# Side chains at the interface of a nanobody and a DUF4178 protein

The target is a DUF4178 domain-containing protein from Bacteroidota.

Target sequence: MIKENILVSHNQIIIRSIPFDLEKQTWTEKDIEDGVIWNKDYIVLDPLVDDSFGCWFFINKTDKVEISPDSIRAAVFPFEVLNYDDFSINTVAESIKLYRDLKVDEISEKEKGKYYPLNKIETINFEPGSYSLLYEVCLGKPEQDISEEEVYYRFTFVRDDNPIFKVLKEDEYGWNFETNLNLETKKLENVNSQ

Starting nanobody, numbered sequentially along the chain: QLQLVESGGGLVQAGGSLRLSCTASGFTYQMGWFRQGPGKEREFVASINRRGTDIYYADSVKGRFTISRDNAKNTLYLQMNSLKSEDTAVYYCAATNIGGGFLLPRPEGYTYWGKGTRVTVSS

Structure prediction before any mutation:
């Protein structure tokens, strides 16, 4: 399990297994209403939390989709691990690189420099292929020594030959502040093609 | 192509106020104002995302200018108070649907541009 404190800024979290691509971060009106831009290898989430001074990201690979007790919003997205060199979870300011254990020590000048914020390099051993990505917005105590509850995020990858979109939990405010996440019509064609 | 049309420029005395508007022909996510003074390079003024939760100002205008938007009217606003002669410029509306605030203070971060509206501040 990876545990990292990371700045969430500009209302954007990206989970990708292909190179950084600004066209895959271009919002449409429907994407705003959904709170997500989804591609099987490049997911852009709108977390609906204002800019923060840092929050905890928990990243895990498990055998089953199971929401945590602290979860207040949870959804499952189909996700494909395609390109190990570009596999990351990142915000605008920071990046957690999830490379296989082959190239952690060699970072290109592009990744250190002009397009990417500061990088935190972590590795999780992934097989290539299809996954169910469980995304959770949590409210609780991500560290054992804190007295106050905090918002934090969990990303759980589960190998799945036939992943589907599913909303598992919503709160009284909905997924995107005013409406619940609705993936049924938007992504149904992509799920059916698998 | 998305079109942006600015209005509300004019002549105003130092210390005065002016409100600029920019109407977009369609959906916009990030919008901003830039300006270009006589003999100067184009500079960032302010930006706002569609939700109004991600707002930035250049230091030279912070506290005097307020950016806002009305998504129902596809309109961006810039309320300019306590105007100075240094604020004299052509003001440009800009927009992009690229998320994440990437390059937003820089002109290269914006996909669409208006033709500008002139603001002249007399002393």
């Amino acid at each position: 399990m990876i545990k990292e404190n990371i700045l969430v800024s500009h209302n954007q979290i990206i989970i990708r297994s292909i190179p950084f691509d600004l066209e895959k971060q271009t919002w449409t009106e429907k994407d705003i209403e959904d709170g997500v831009i989804w591609n099987k290898d490049y997911i852009v989430l709108d977390p609906l939390v204002d800019d923060s001074f840092g929050c905890w990201f928990f990243i895990n690979k498990t055998d089953k989709v199971e929401i945590s007790p602290d979860s207040i919003r949870a959804a499952v997205f189909p996700f494909e691990v395609l390109n190990y060199d570009d596999f990351s979870i990142n915000t605008v300011a920071e990046s957690i690189k999830l490379y296989r254990d082959l190239k952690v020590d060699e970072i290109s000048e592009k990744e250190k420099g002009k397009y990417y914020p500061l990088n935190k390099i972590e590795t999780i051993n992934f097989e290539p292929g299809s996954y169910s990505l469980l995304y959770e917005v949590c409210l609780g105590k991500p560290e054992q020594d804190i007295s106050e509850e905090e918002v934090y995020y969990r990303f759980t990858f589960v190998r799945d030959d036939n992943p589907i979109f599913k909303v598992l939990k919503e709160d009284e405010y909905g997924w995107n502040f005013e409406t619940n996440l609705n993936l049924e019509t938007k992504k149904l064609e992509n799920v059916n093609s698998q | 192509q998305l079109q942006l049309v600015e209005s509300g420029g004019g002549l105003v005395q130092a210390g005065g106020s002016l409100r600029l508007s920019c109407t977009a022909s369609g959906f916009t996510y990030q919008m901003g104002w830039f300006r270009q003074g006589p003999g100067k390079e184009r500079e960032f003024v302010a930006s706002i995302n569609r939700r109004g939760t991600d707002i930035y100002y250049a230091d030279s205008v912070k506290g005097r200018f307020t950016i806002s938007r009305d998504n129902a009217k596809n309109t961006l606003y810039l309320q300019m108070n306590s105007l100075k002669s240094e604020d004299t410029a052509v003001y440009y509306c800009a927009a992009t649907n690229i998320g994440g605030g990437f390059l937003l203070p820089r002109p290269e971060g914006y996909t669409y541009w208006g033709k500008g509206t002139r603001v002249t501040v007399s002393s």

Nothing here has been measured: every structure and every effect on binding is a computed prediction.

## 1. G99P

Does binding to the target get worse or better with the G99P mutant?

Result: Far worse, the model predicts. The backbone of binder G99 hydrogen-bonds to the backbone of target Q25, whereas the proline mutant cannot be placed reliably on the target. Proline lacks an amide hydrogen and restricts the chain's shape, and either property could disrupt this pairing. The starting design remains the incumbent.

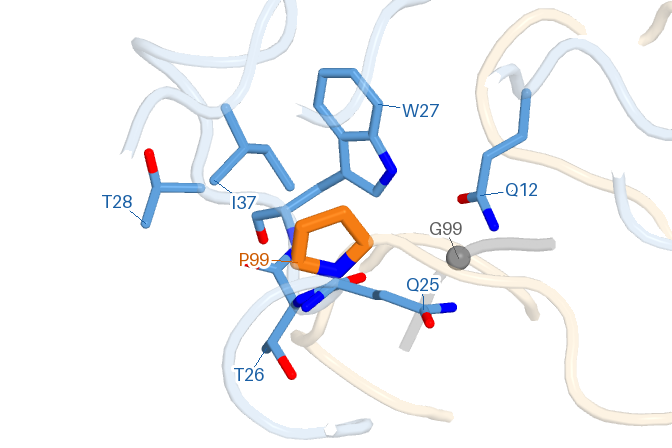
G99P laid onto the earlier design's pose near target Q12, Q25 and W27, with the old side chain gray, the new one orange and target residues blue. These views use one predicted model apiece and draw its polar contacts as dashes; the text counts only contacts that most of the models share.

## 2. R50Y

Is the R50Y mutant worth pursuing for binding?

Result: Yes, it is predicted to bind better. Binder R50 only grazes target E29, while tyrosine rests against I32 in a target helix. An aromatic ring on a nonpolar side chain probably offers more than a charge that scarcely reaches its partner. R50Y is carried forward in the new incumbent.

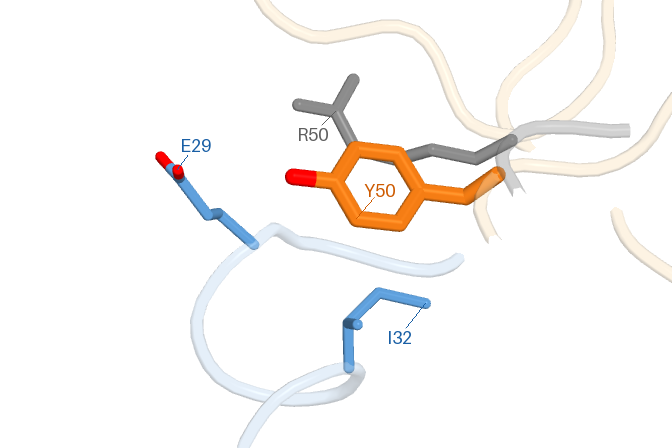
R50Y beside target E29 and I32.

## 3. G100R

Does G100R impair binding to the target?

Result: Yes, predicted binding is impaired. Arginine reaches target L22 but gives up glycine's backbone hydrogen bond to target Q12, and binder F102 comes away from target F20 and L22. New hydrogen bonds, from binder R51 to the target I32 backbone and from the binder G99 backbone to Q12, apparently fail to compensate. The incumbent stays.

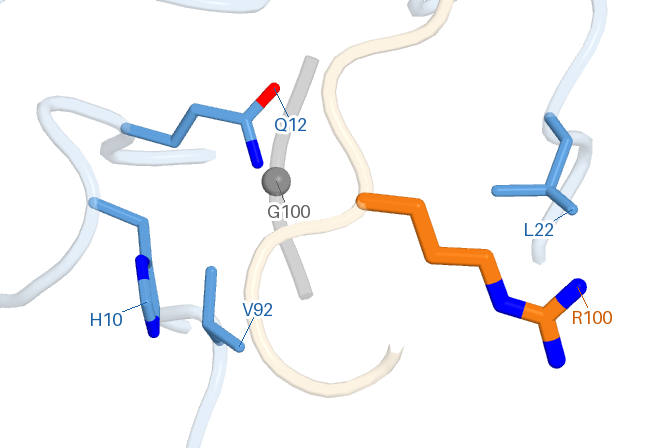
G100R with target H10, Q12, L22 and V92.

## 4. Y29E

What does Y29E do to the binder's affinity?

Result: It lowers the computed affinity. Binder Y29 lies against target W27 and I32, and glutamate keeps only the W27 contact. A charged carboxylate is probably a poor substitute for a broad ring on this nonpolar surface. Y29 is retained.

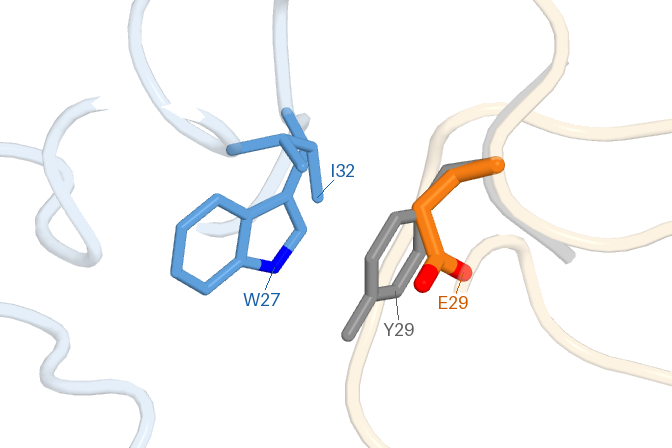
Y29E next to target W27 and I32.

## 5. T53H

Where does T53H belong: stronger binder, weaker binder or no change?

Result: No meaningful change is predicted. Binder T53 hydrogen-bonds to target N11 and touches target D50. Histidine touches both loop residues without the hydrogen bond, so added packing may roughly offset the loss. The incumbent keeps T53.

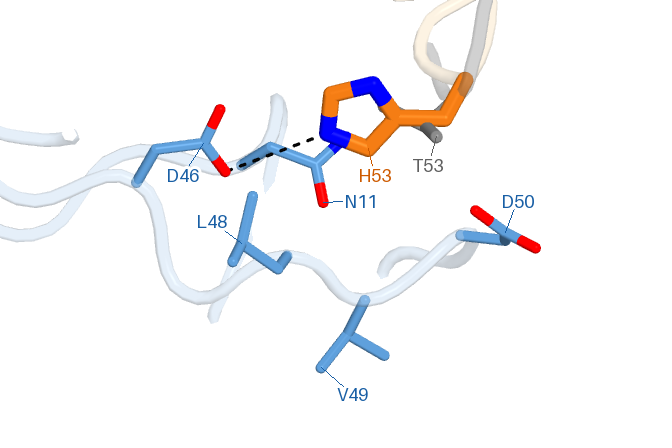
T53H among target N11, D46, L48, V49 and D50.

## 6. F102Y

Would you expect binding to get worse or better with F102Y?

Result: Better, according to the prediction. Binder F102 sits against target F20 and L22. Tyrosine preserves those contacts, extends to target Q25 and V92, and hydrogen-bonds to Q25. It seems to suit a hydrophobic patch with a polar edge, where its hydroxyl can find a partner. F102Y joins R50Y in the incumbent.

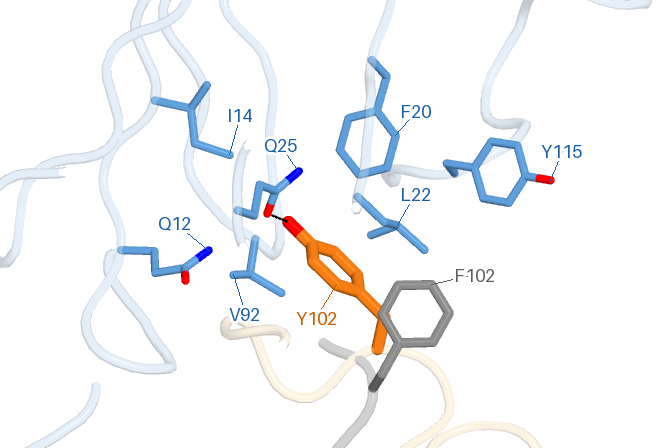
F102Y with target residues including F20, L22, Q25 and V92.

## 7. G100T

Is G100T a mutation to pursue for binding?

Result: No, it is expected to bind far worse. Threonine merely brushes target L22, and the backbone hydrogen bond to target Q12 shifts from binder position 100 to G99. Binder Y102 loses its packing on target F20 and L22 and its hydrogen bond to target Q25. Even a small branched side chain appears to unsettle this binder loop, and G100 stays.

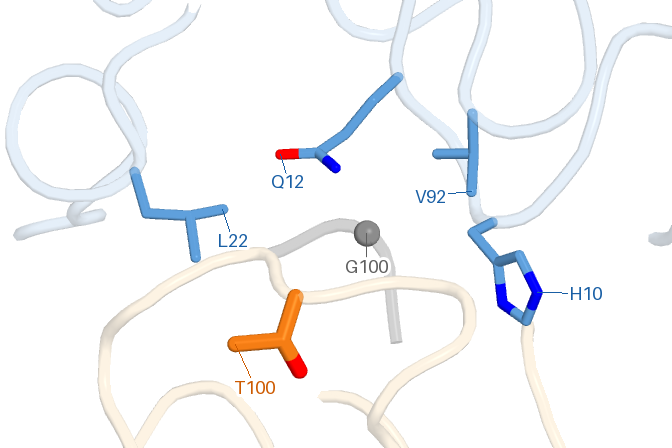
G100T near target H10, Q12, L22 and V92.

## 8. F27H

Does F27H weaken the binder's hold on the target?

Result: Yes, modelled binding is severely impaired. Binder F27 nestles against target W27, T28, E29 and I32, where a loop meets a helix. With histidine, the binding arrangement is too uncertain to read contacts from. Its smaller, more polar ring may cover this surface poorly. The incumbent is unchanged.

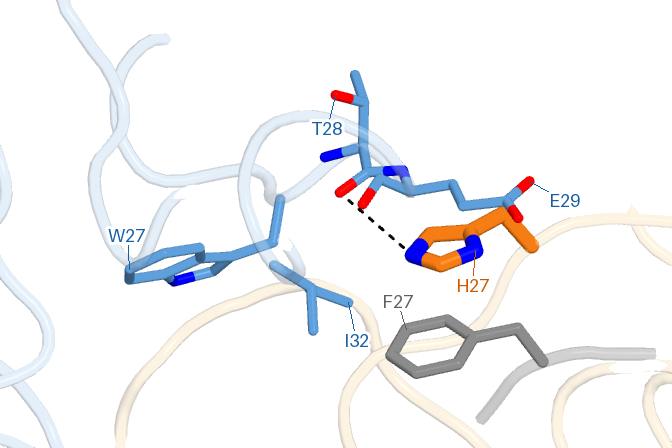
F27H alongside target W27, T28, E29 and I32.

## 9. G100F

What happens to affinity with G100F?

Result: Predicted affinity falls steeply. Phenylalanine contacts target Q12, F20, L22, Q25 and V92, but the backbone hydrogen bond to Q12 again passes to binder G99, and binder Y102 loses F20 and Q25. The new ring seems to compete for the surface Y102 already uses, so one residue's gains come at a neighbor's expense. The mutation is dropped.

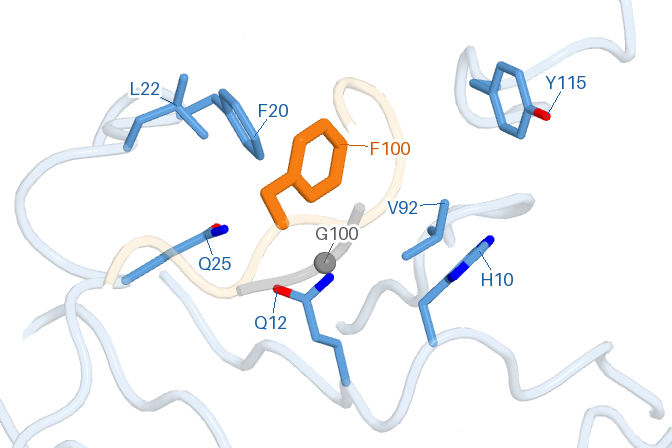
G100F amid target residues including Q12, F20, L22, Q25 and V92.

## 10. Y29D

Which bin takes Y29D: stronger binder, weaker binder or no change?

Result: A much weaker binder, as modelled. Of tyrosine's contacts with target W27 and I32, aspartate keeps only I32. As with glutamate, an acid seems ill suited to this patch. Aspartate's shorter reach may explain its larger penalty, though the contacts do not settle that. The incumbent keeps Y29.

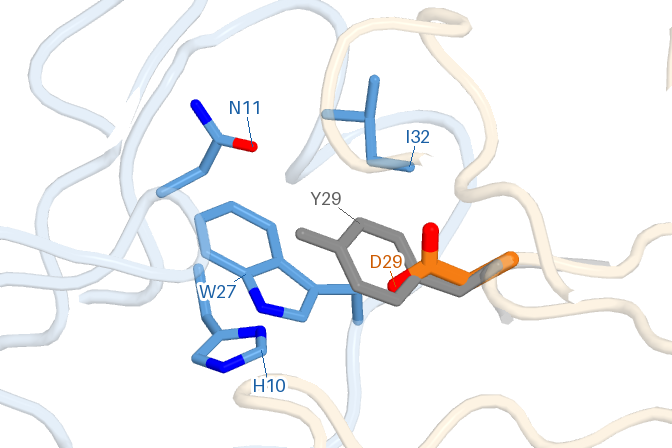
Y29D with target H10, N11, W27 and I32.

## 11. G100L

Does G100L make binding worse or better?

Result: Far worse, by prediction. Leucine makes only glancing contact with target L22 and forfeits glycine's backbone hydrogen bond to target Q12. Binder Y102 also parts from target F20 and L22 and stops hydrogen-bonding to target Q25. Extra hydrophobic bulk seems of little use if it dislodges a neighbor. The incumbent stands.

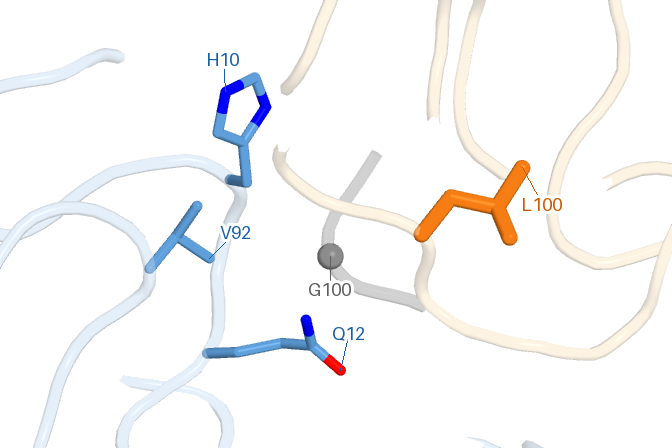
G100L beside target H10, Q12 and V92.

## 12. F27Y

For binding, is the F27Y mutant worth taking further?

Result: No, it is predicted to bind worse. Tyrosine touches and hydrogen-bonds to target E29, but loses phenylalanine's contacts with target W27, T28 and I32. The same added hydroxyl accompanies wider packing at binder position 102, yet here it appears to draw the ring off its seat. F27 is retained.

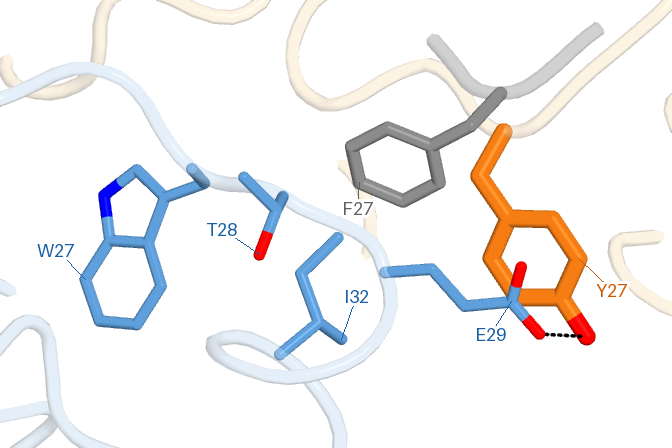
F27Y near target W27, T28, E29 and I32.

## 13. G100H

Is binding impaired by G100H?

Result: Yes, computed binding is weaker. Histidine leans on target L22, and binder G99 takes over the backbone hydrogen bond to target Q12. Binder Y102 loses its packing against target F20 and L22 and its hydrogen bond to target Q25, again suggesting crowding. The contacts do not explain why histidine costs less than threonine or leucine. G100 remains.

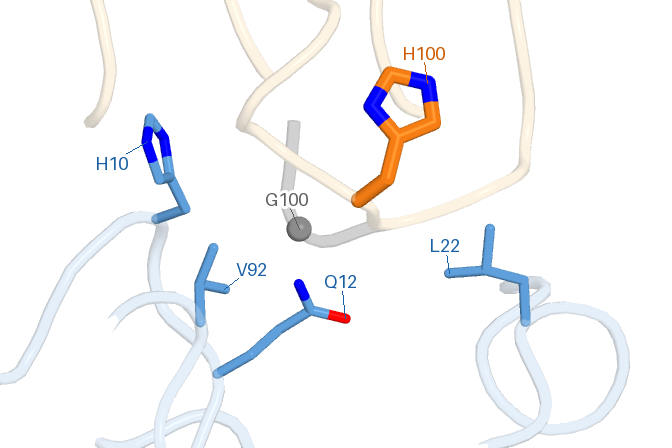
G100H alongside target H10, Q12, L22 and V92.

## 14. I98N

How does I98N affect affinity for the target?

Result: It greatly lowers the expected affinity. Binder I98 rests on target L22. Asparagine still touches L22 and adds a hydrogen bond to its backbone, but the bond to target Q12 moves from binder G100 to G99, and binder Y102 loses L22 and its hydrogen bond to target Q25. Isoleucine's nonpolar bulk may hold the whole loop in register. The incumbent keeps I98.

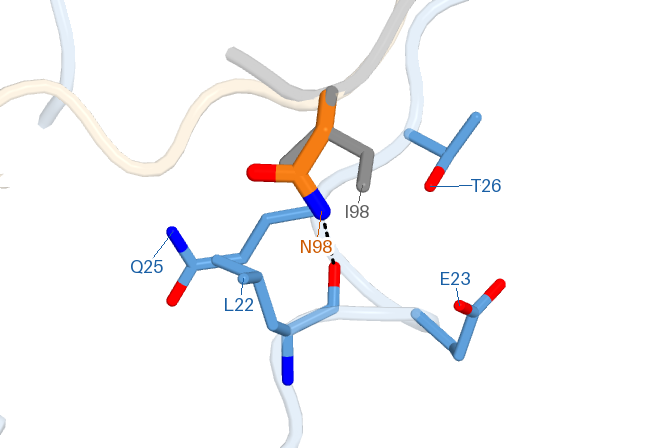
I98N with target L22, E23, Q25 and T26.

## 15. G99V

How would you sort G99V: stronger binder, weaker binder or no change?

Result: A far weaker binder is predicted. Binder G99 pairs backbone to backbone with target Q25, while the valine mutant yields no trustworthy placement. Taken with proline, this suggests that the position needs glycine's small size or conformational freedom. The mutation is not kept.

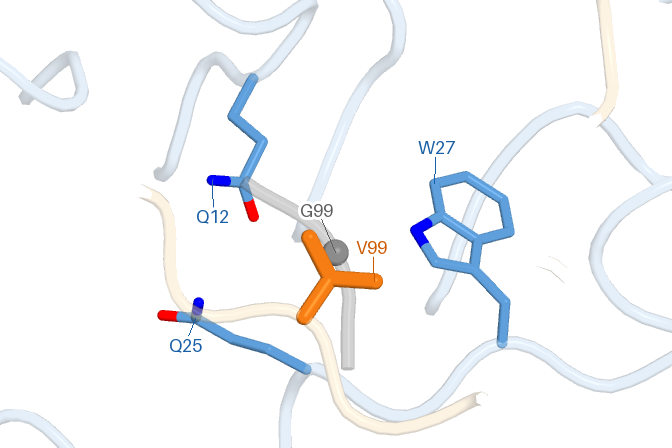
G99V near target Q12, Q25 and W27.

## What this target wants from a binder

The best design of the series carries R50Y and F102Y. It is predicted to bind far better than the start, with moderate confidence in the modelled interface.

Final sequence: QLQLVESGGGLVQAGGSLRLSCTASGFTYQMGWFRQGPGKEREFVASINYRGTDIYYADSVKGRFTISRDNAKNTLYLQMNSLKSEDTAVYYCAATNIGGGYLLPRPEGYTYWGKGTRVTVSS

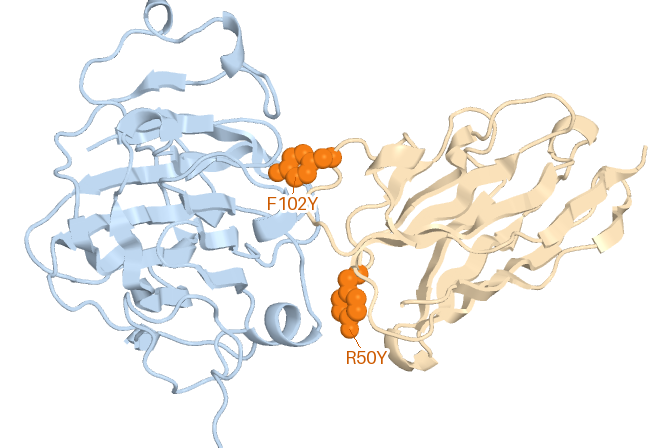
The whole final complex, with the target pale blue, the binder pale orange and the side chains changed by R50Y and F102Y as orange spheres.

Around target W27 and I32, the predictions favor aromatic rings on the binder: phenylalanine at 27 and tyrosine at 29 and 50. They disfavor acids at 29 and the more polar rings of histidine or tyrosine at 27.

Around target F20, L22 and Q25, they favor nonpolar isoleucine at binder position 98 and tyrosine at 102, which combines packing with a hydrogen bond. This binder loop also binds through its backbone, with N97, G99 and G100 meeting target W27, Q25 and Q12 respectively. Both glycines are best left alone, since every replacement tried lowers predicted binding.

Polar contacts complete the modelled interface. Binder R51 forms salt bridges with target D46 and D50, binder N49 and T53 hydrogen-bond to target N11, and binder D54 hydrogen-bonds to target H10, which binder Y56 also touches. Of these binder residues only T53 is varied, and it tolerates histidine, so the importance of the others is untested.

Overall, the predictions favor mutations that add contact while preserving the packing already in place, and disfavor a new hydrogen bond or a larger side chain that displaces it.